The target was an Immunity protein 35 domain-containing protein from Betaproteobacteria.

Target sequence: MTLDLSAAKRLALEYLAEQQAQPGGVPCAIVDSRVVEDNEGWYFAYQSVEFLTTGDINASLVGNWPVFVSRDGLRVGPRRPDKLR

Starting antibody Fv, numbered sequentially along each chain: VH: DVQLQESGPSLVKPSQTLSLTCSVTGDSVTRNSWSWIRKFPGNRLEYMGYVDKGGRAHYNPSLKSRISITRDTSKNQYYLDLNSVTTEDTATYYCANNSGVYWGQGTLVTVSA VL: DIVLTQSPATLSVTPGNSVSLSCRASQSVEKLLHWYQQKSHESPRLLIKAASNLVSGIPSRFSGSGSGTDFTLSINSVETEDFGMYFCQQLLESPFTFGGGTKLEIK

Computed backbone of the complex, before any changes:
Amino acid sequence: MTLDLSAAKRLALEYLAEQQAQPGGVPCAIVDSRVVEDNEGWYFAYQSVEFLTTGDINASLVGNWPVFVSRDGLRVGPRRPDKLR
Amino acid sequence: DVQLQESGPSLVKPSQTLSLTCSVTGDSVTRNSWSWIRKFPGNRLEYMGYVDKGGRAHYNPSLKSRISITRDTSKNQYYLDLNSVTTEDTATYYCANNSGVYWGQGTLVTVSA
Amino acid sequence: DIVLTQSPATLSVTPGNSVSLSCRASQSVEKLLHWYQQKSHESPRLLIKAASNLVSGIPSRFSGSGSGTDFTLSINSVETEDFGMYFCQQLLESPFTFGGGTKLEIK
């Protein structure tokens, strides 16, 4: 089974929701203009909702890898895109 | 409530280091991110860099290894050092918080032989 | 670096008329675009945060709109105190670049 972008994004959002439910988690959103795709799947860059709505750099996440979603949806989690190496 | 004030020399010779101080009152220098911005003759603004809440500096790549931004928590100040200046570094220099709500009054620095 | 292009470079207007100022980004900045006013011999003054959020204390004749790459600052019924320079700044990616500015002047 091969996902489309919308389905992959839903999996990435589920992953982020699980992470933000942890102690110290903050609401996050995908930066749609920075989504990268390669042969293996999609890389969803994300940022805190507070930063994306206010521009307050103090709310900016630093060092967070994109959420990778494989084309079959079986691998979801942080991963550095090859193009950004 | 928050106030920023630039201080430093108004005249610097080419090849020297331009050093400026921003004094912050009404907020702790450790509770915010603080920027340096300059305005060239002709009304062009350039974002130079900032120091974040953890004390790490982030620089405009165009200024590369010439720029240093540091802070002193005991004095509630942060600093700009710009090495190897040329006449093209002549500008009005501003300190500001990163949100852009608070700005210093600006200080004109002229680089001239 | 994200390049912000402001147009027009100069806008002449009779007080009482309305104007719109454009800021276009070389790549999407989402909604993370601020608008500033700068009058002669003054520091920049933040007008609009994050494309459309009017800063407390700024007159309601100022408004902002847009997202992605195309942004507009609107001033309804320009007043004499509004003349000066206007700058946009993106805050999505460091360096947080500024546009080249629009000069608003009396016609």

All structures and binding effects described here were computed, and only experiments could confirm them.

The first design, light Asn53→Ser with light Leu92→Thr, was a far poorer predicted binder than the start. Light Asn53 had grazed target Thr53, and Leu92, in CDR-L3, had just reached target Arg34, Phe51 and Leu52. The variant could not be placed reliably on the target, a loss those faint contacts did not readily explain.

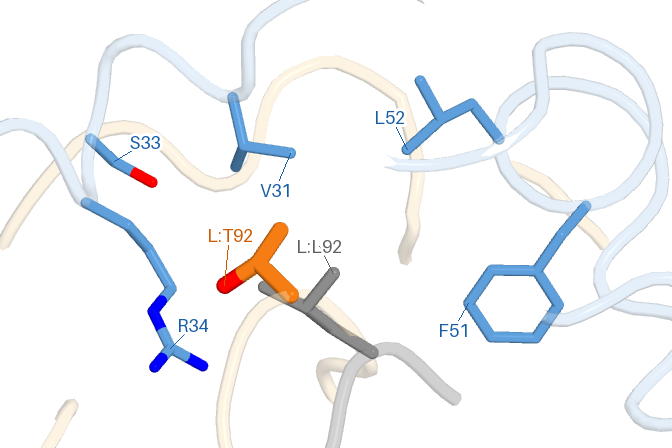
Light Leu92→Thr near target Arg34, Phe51 and Leu52, with the old side chain gray, the new one orange and the target blue. These views use one predicted model apiece and draw its polar contacts as dashes; the discussion ignores those that don't recur across predictions.

Heavy Lys53→Arg and Asn98→Ser, also made on the starting design, strengthened the modelled interaction. In CDR-H2, Lys53 had rested against target Asn58. Arginine kept that contact and added a hydrogen bond to the Asn58 backbone, plausibly through its broader array of donors. In CDR-H3, serine lay against target Ile57 as asparagine had. Both edits were carried forward, their separate contributions unknown.

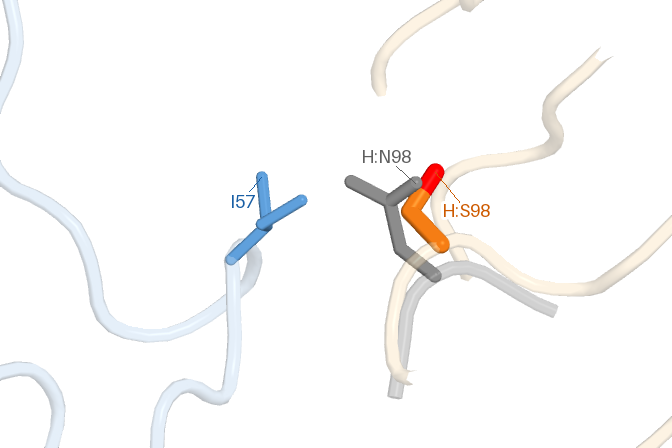
Heavy Asn98→Ser beside target Ile57.

With heavy Arg53→Asp and light Leu32→Glu, the modelled interaction became much weaker than in the best design so far. Arg53 had bonded to target Asn58, and Leu32, in CDR-L1, had nestled against target Phe51 and Leu52. No dependable complex emerged. Burying a carboxylate against two hydrophobic residues would be costly, although either edit could have been responsible.

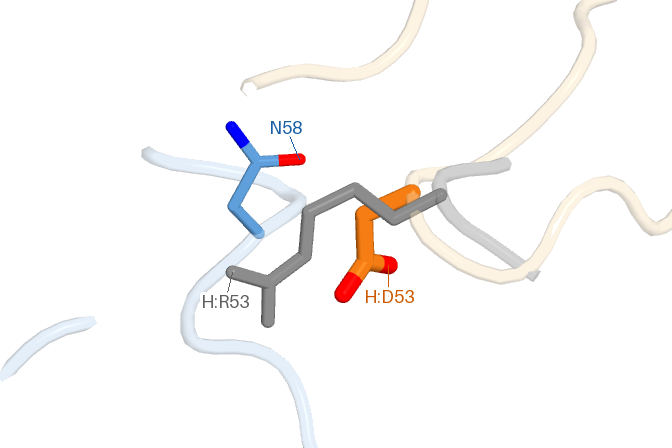
Heavy Arg53→Asp near target Asn58, overlaid on the earlier design's pose.

Light Ser28→Trp and Leu32→Trp together were expected to hurt greatly. Ser28 had hydrogen-bonded through its backbone to target Arg34, while Leu32 had covered target Phe51 and Leu52. The new binding geometry was uncertain, perhaps because the bulky indoles left CDR-L1 no room to settle.

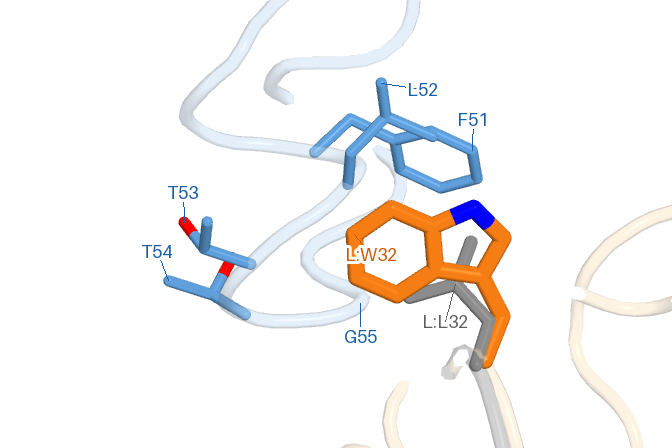
Light Leu32→Trp near target Phe51, Leu52 and Gly55, overlaid on the earlier design's pose.

Pairing light Glu30→Arg with light Leu92→Phe gave a much poorer predicted binder. Glu30 had touched target Val31 and hydrogen-bonded to both the backbone and side chain of target Ser33, whereas Leu92 had made only glancing contacts. No trustworthy placement was found. Arginine cannot replace a carboxylate as a hydrogen-bond acceptor, a likely difficulty, and the larger phenylalanine may also have interfered.

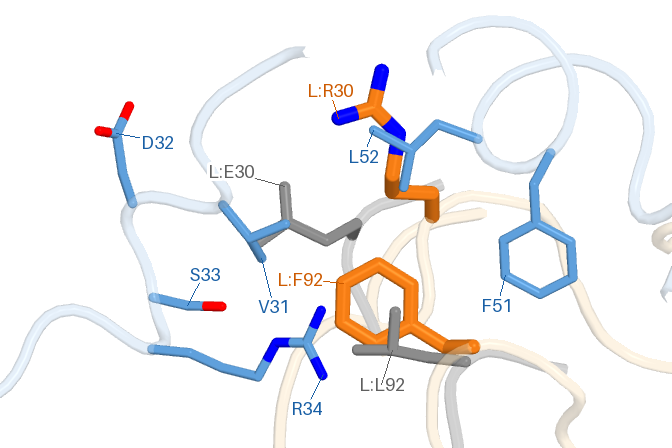
Light Leu92→Phe and Glu30→Arg near target Val31, Ser33, Arg34 and Phe51.

Heavy Ser33→Arg, Gly54→Asp and His58→Tyr together were expected to help. In CDR-H1, Ser33 had hydrogen-bonded to target Asn58, and the longer arginine reached the backbones of target Ile57 and Ser60. In CDR-H2, tyrosine met target Val62 where histidine had made no lasting contact, while heavy position 54 had no steady partner before or after. Elsewhere, heavy Tyr50 lost contact with target Ile57, light Leu92 settled against target Arg34, and light Gln27 traded its hydrogen bond to Arg34 for packing. The added reach may have explained the gain, and all three edits were kept.

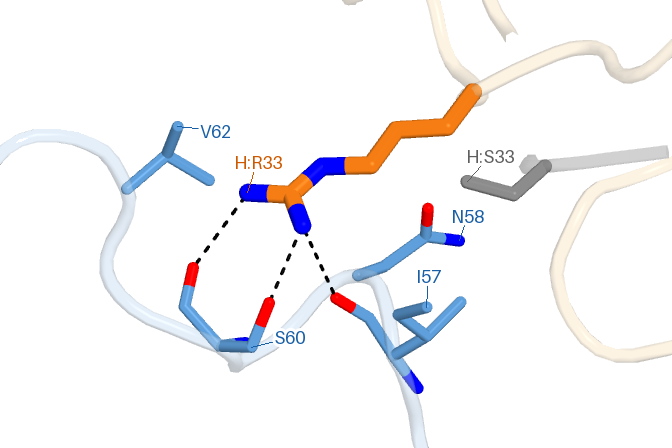
Heavy Ser33→Arg with target Ile57, Asn58, Ser60 and Val62.

Heavy Arg33→Glu, Asp52→Arg and Ser99→Asp weakened the modelled interaction. Glutamate lost arginine's bonds to the target backbone and only brushed Ile57 and Asn58. Heavy Arg52 made fuller contact with target Val62. Heavy Asp99 gained packing and a hydrogen bond at target Ile57, but also came close to the like charge of target Asp56. That repulsion and the lost bonds probably outweighed the additions.

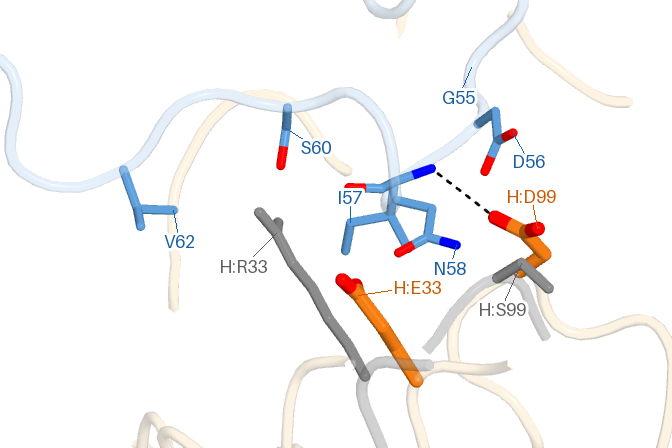
Heavy Arg33→Glu and Ser99→Asp near target Asp56, Ile57, Asn58 and Ser60.

The design carrying heavy Asn32→Lys and Val101→Arg was a better predicted binder, and both edits stayed. Lysine lay against target Asn58 where asparagine had formed a hydrogen bond, and heavy position 101 made no steady contact in either form. Light Gln27 regained its bond to target Arg34, while heavy Arg53 lost its packing against target Asn58. These exchanges did not clearly account for the improvement.

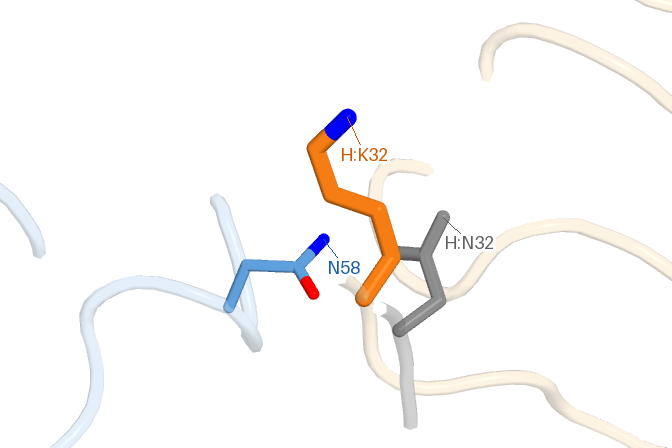
Heavy Asn32→Lys beside target Asn58.

After heavy Arg33→Phe and Tyr58→His, the modelled interaction was far weaker. Phenylalanine touched target Ile57 and Val62 and kept the main-chain bond to target Asn58, but its ring could not supply arginine's hydrogen bonds to the target backbone. Histidine gave up tyrosine's contact with Val62. Light Gln27 and Glu30 also lost bonds, to target Arg34 and the Ser33 backbone respectively, suggesting a disturbance across the interface.

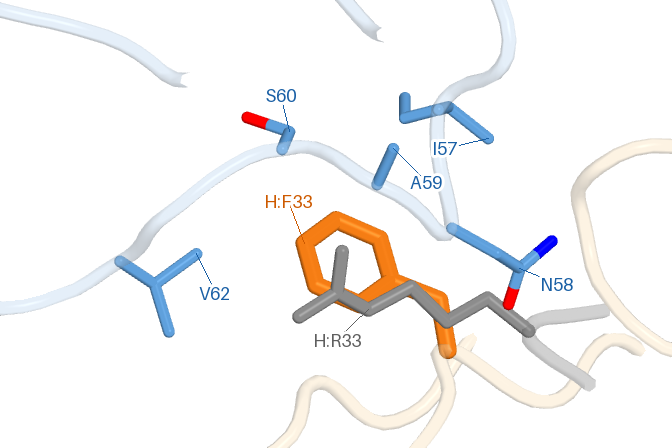
Heavy Arg33→Phe with target Ile57, Asn58, Ser60 and Val62.

Light His34→Lys with light Leu92→Tyr was expected to hurt severely. His34 had sat against target Gly55 and bonded to its backbone, while Leu92 by then contacted target Val31 and Arg34. The variant had no well-defined position on the target. Flexible lysine may have substituted poorly for the compact ring, or tyrosine may have crowded leucine's site.

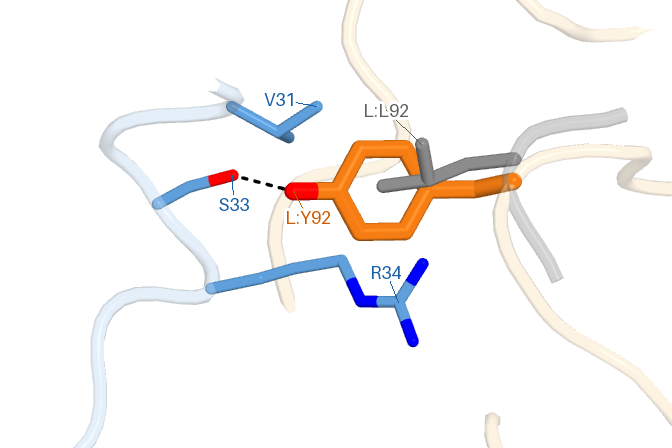
Light Leu92→Tyr near target Val31, Ser33 and Arg34.

Heavy Thr30→Ser and Arg33→Lys produced a better predicted binder, which became the best design so far. Heavy position 30 had no regular target contact either way. Lysine preserved arginine's contacts with target Ile57, Asn58 and Ser60 and added a hydrogen bond to the Ser60 side chain. Heavy Ser98 also gained a bond to target Asp56, a backbone-to-backbone bond with Ile57 and packing against Asn58. The slimmer lysine may have let the heavy loops fit more closely, though it was not tested alone.

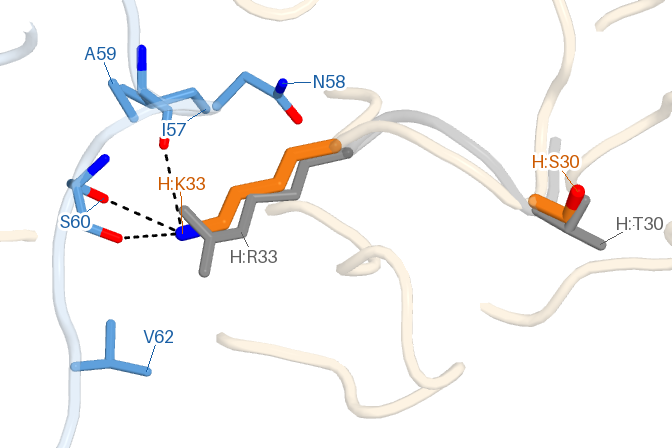
Heavy Arg33→Lys and Thr30→Ser, shown with target Ile57, Asn58 and Ser60.

Combining heavy Tyr50→Leu with light Phe96→Ile sharply weakened the modelled interaction. In the best design so far, both rings had pressed against target Ile57. Isoleucine maintained contact, but leucine scarcely reached it. Heavy Ser99 also lost touch with target Asp56, and light Gln27 lost its bond to target Arg34. Hydrophobicity alone seemed insufficient here, perhaps because broad aromatic faces enclosed Ile57 better.

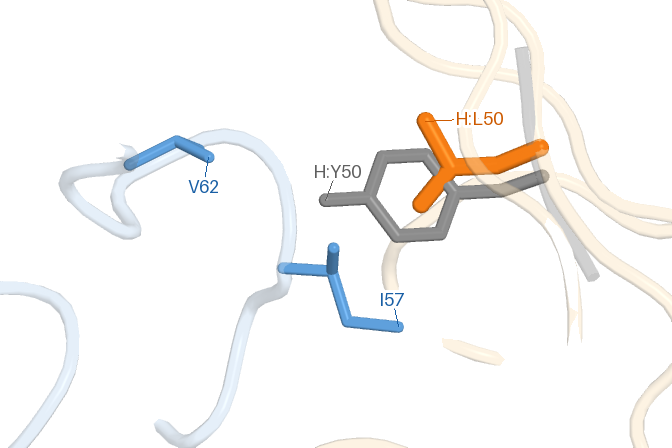
Heavy Tyr50→Leu near target Ile57 and Val62.

Light Glu30→Asp and Leu32→Tyr made a far poorer predicted binder, for which no reliable complex was obtained. Aspartate retained the charge but may have been too short for glutamate's bonds to target Ser33. Tyrosine, like tryptophan earlier, may have been too large for leucine's place against target Phe51 and Leu52.

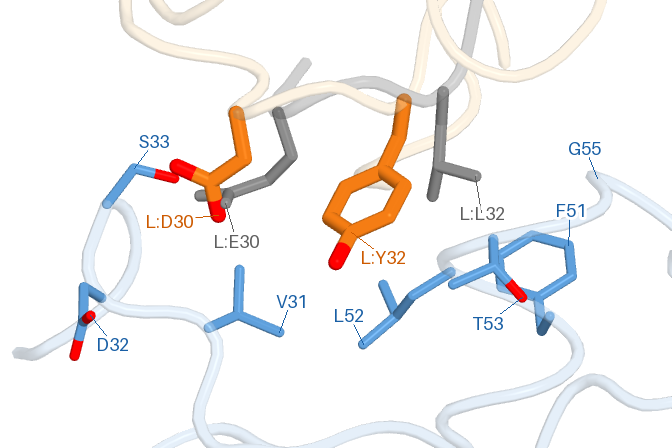
Light Glu30→Asp and Leu32→Tyr near target Val31, Ser33, Phe51 and Leu52.

Heavy Lys33→Ser and Arg53→Lys, both returns to starting residues, left the modelled interaction about the same and were not adopted. Serine retained only its main-chain bond to target Asn58. Lysine lost arginine's bond to the Asn58 backbone and merely skimmed target Asn58 and Ser60. The contacts did not explain this tolerance, which cautioned against crediting the earlier gains to those hydrogen bonds alone.

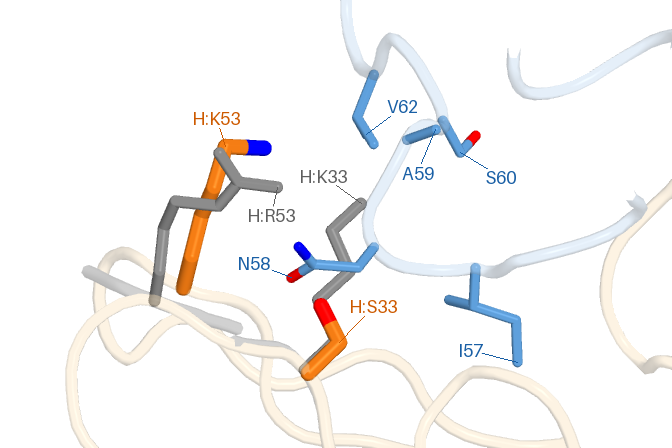
Heavy Lys33→Ser and Arg53→Lys with target Ile57, Asn58 and Ser60.

Heavy Lys32→Asn and Lys33→Phe were expected to hurt. Asparagine recovered a hydrogen bond to target Asn58, and phenylalanine lay against target Ile57, Asn58 and Val62 without lysine's side-chain bonds. Heavy Tyr50 lost contact with Ile57, and heavy Ser98 lost its bonds to target Asp56 and Ile57. Since a design with serine at heavy 33 had been tolerated, the ring's bulk was a likelier problem than its lack of donors.

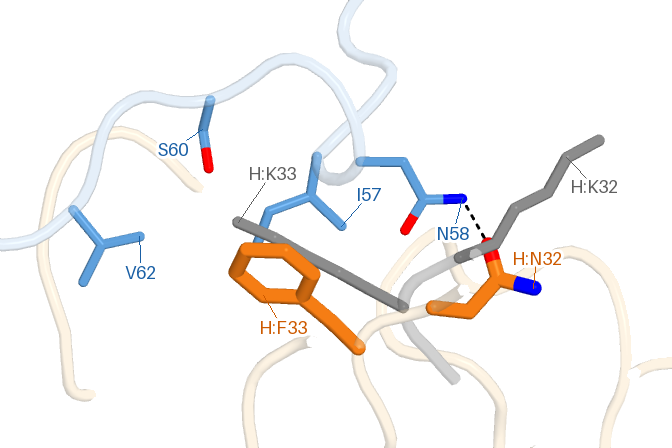
Heavy Lys33→Phe and Lys32→Asn near target Ile57, Asn58, Ser60 and Val62.

With heavy Lys32→Asp, light Ala50→Glu and light Leu92→Phe, the modelled interaction grew much weaker. The original residues had contacted target Asn58, Thr54 and Val31, respectively, and the variant could not be positioned with confidence. The new carboxylates may have been unwelcome near a surface bearing target Glu50 and Asp56, or the larger light-chain residues may not have fitted.

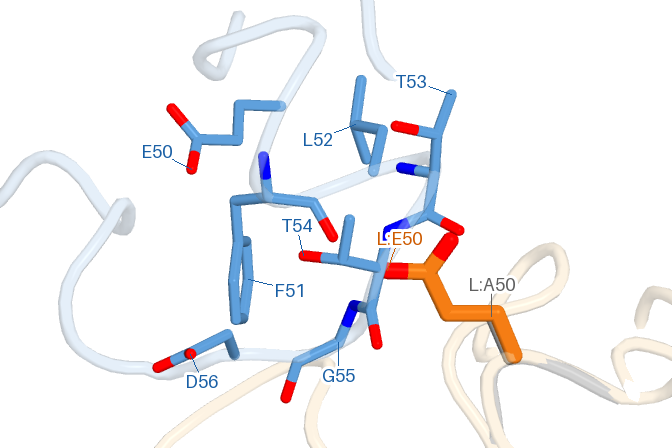
Light Ala50→Glu near target Glu50, Thr54 and Asp56, overlaid on the earlier design's pose.

The best design overall, a far better predicted binder than the start, carried heavy Thr30→Ser, Asn32→Lys, Ser33→Lys, Lys53→Arg, Gly54→Asp, His58→Tyr, Asn98→Ser and Val101→Arg. Its light chain was unchanged, and its interface was modelled with confidence.

Final sequence: VH: DVQLQESGPSLVKPSQTLSLTCSVTGDSVSRKKWSWIRKFPGNRLEYMGYVDRDGRAYYNPSLKSRISITRDTSKNQYYLDLNSVTTEDTATYYCANSSGRYWGQGTLVTVSA VL: DIVLTQSPATLSVTPGNSVSLSCRASQSVEKLLHWYQQKSHESPRLLIKAASNLVSGIPSRFSGSGSGTDFTLSINSVETEDFGMYFCQQLLESPFTFGGGTKLEIK

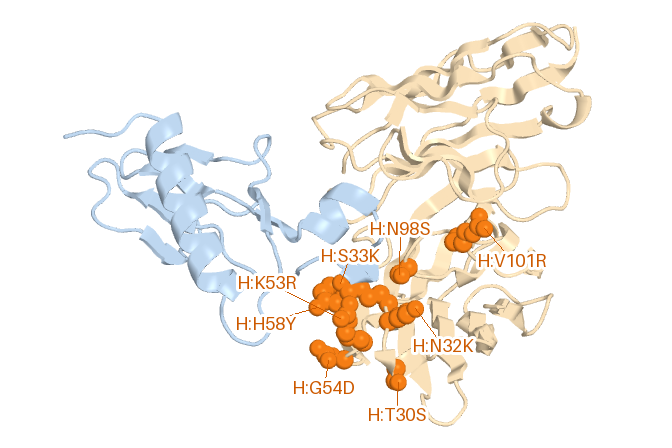
The whole final complex, with the target pale blue, the antibody pale orange and side chains that differ from the start as orange spheres.

On the light chain, the predictions favored preserving the original fit: a long hydrogen-bond acceptor, Glu30, for target Ser33, and medium-sized hydrophobic residues, Leu32 and Leu92, for target Phe51, Leu52 and Val31. Light His34 and the small Ala50 met target Gly55 and Thr54, while light Glu93, never edited, formed a salt bridge with target Arg34. Around target Ile57, they favored aromatic rings at heavy 50 and light 96, with a small polar serine at heavy 98. Tyrosine at heavy 58 suited target Val62. Heavy Lys32, Lys33 and Arg53 suited the target stretch from Ile57 to Ser60, although serine at 33 paired with lysine at 53 did about as well.

Because edits always came in groups, the warnings for individual positions remained inferences. The predictions favored avoiding new acidic side chains facing the target from Phe51 to Asn58, bulky rings at heavy 33, light 32 or light 92, changes to the length or charge of light Glu30, and loss of the aromatic residues around target Ile57.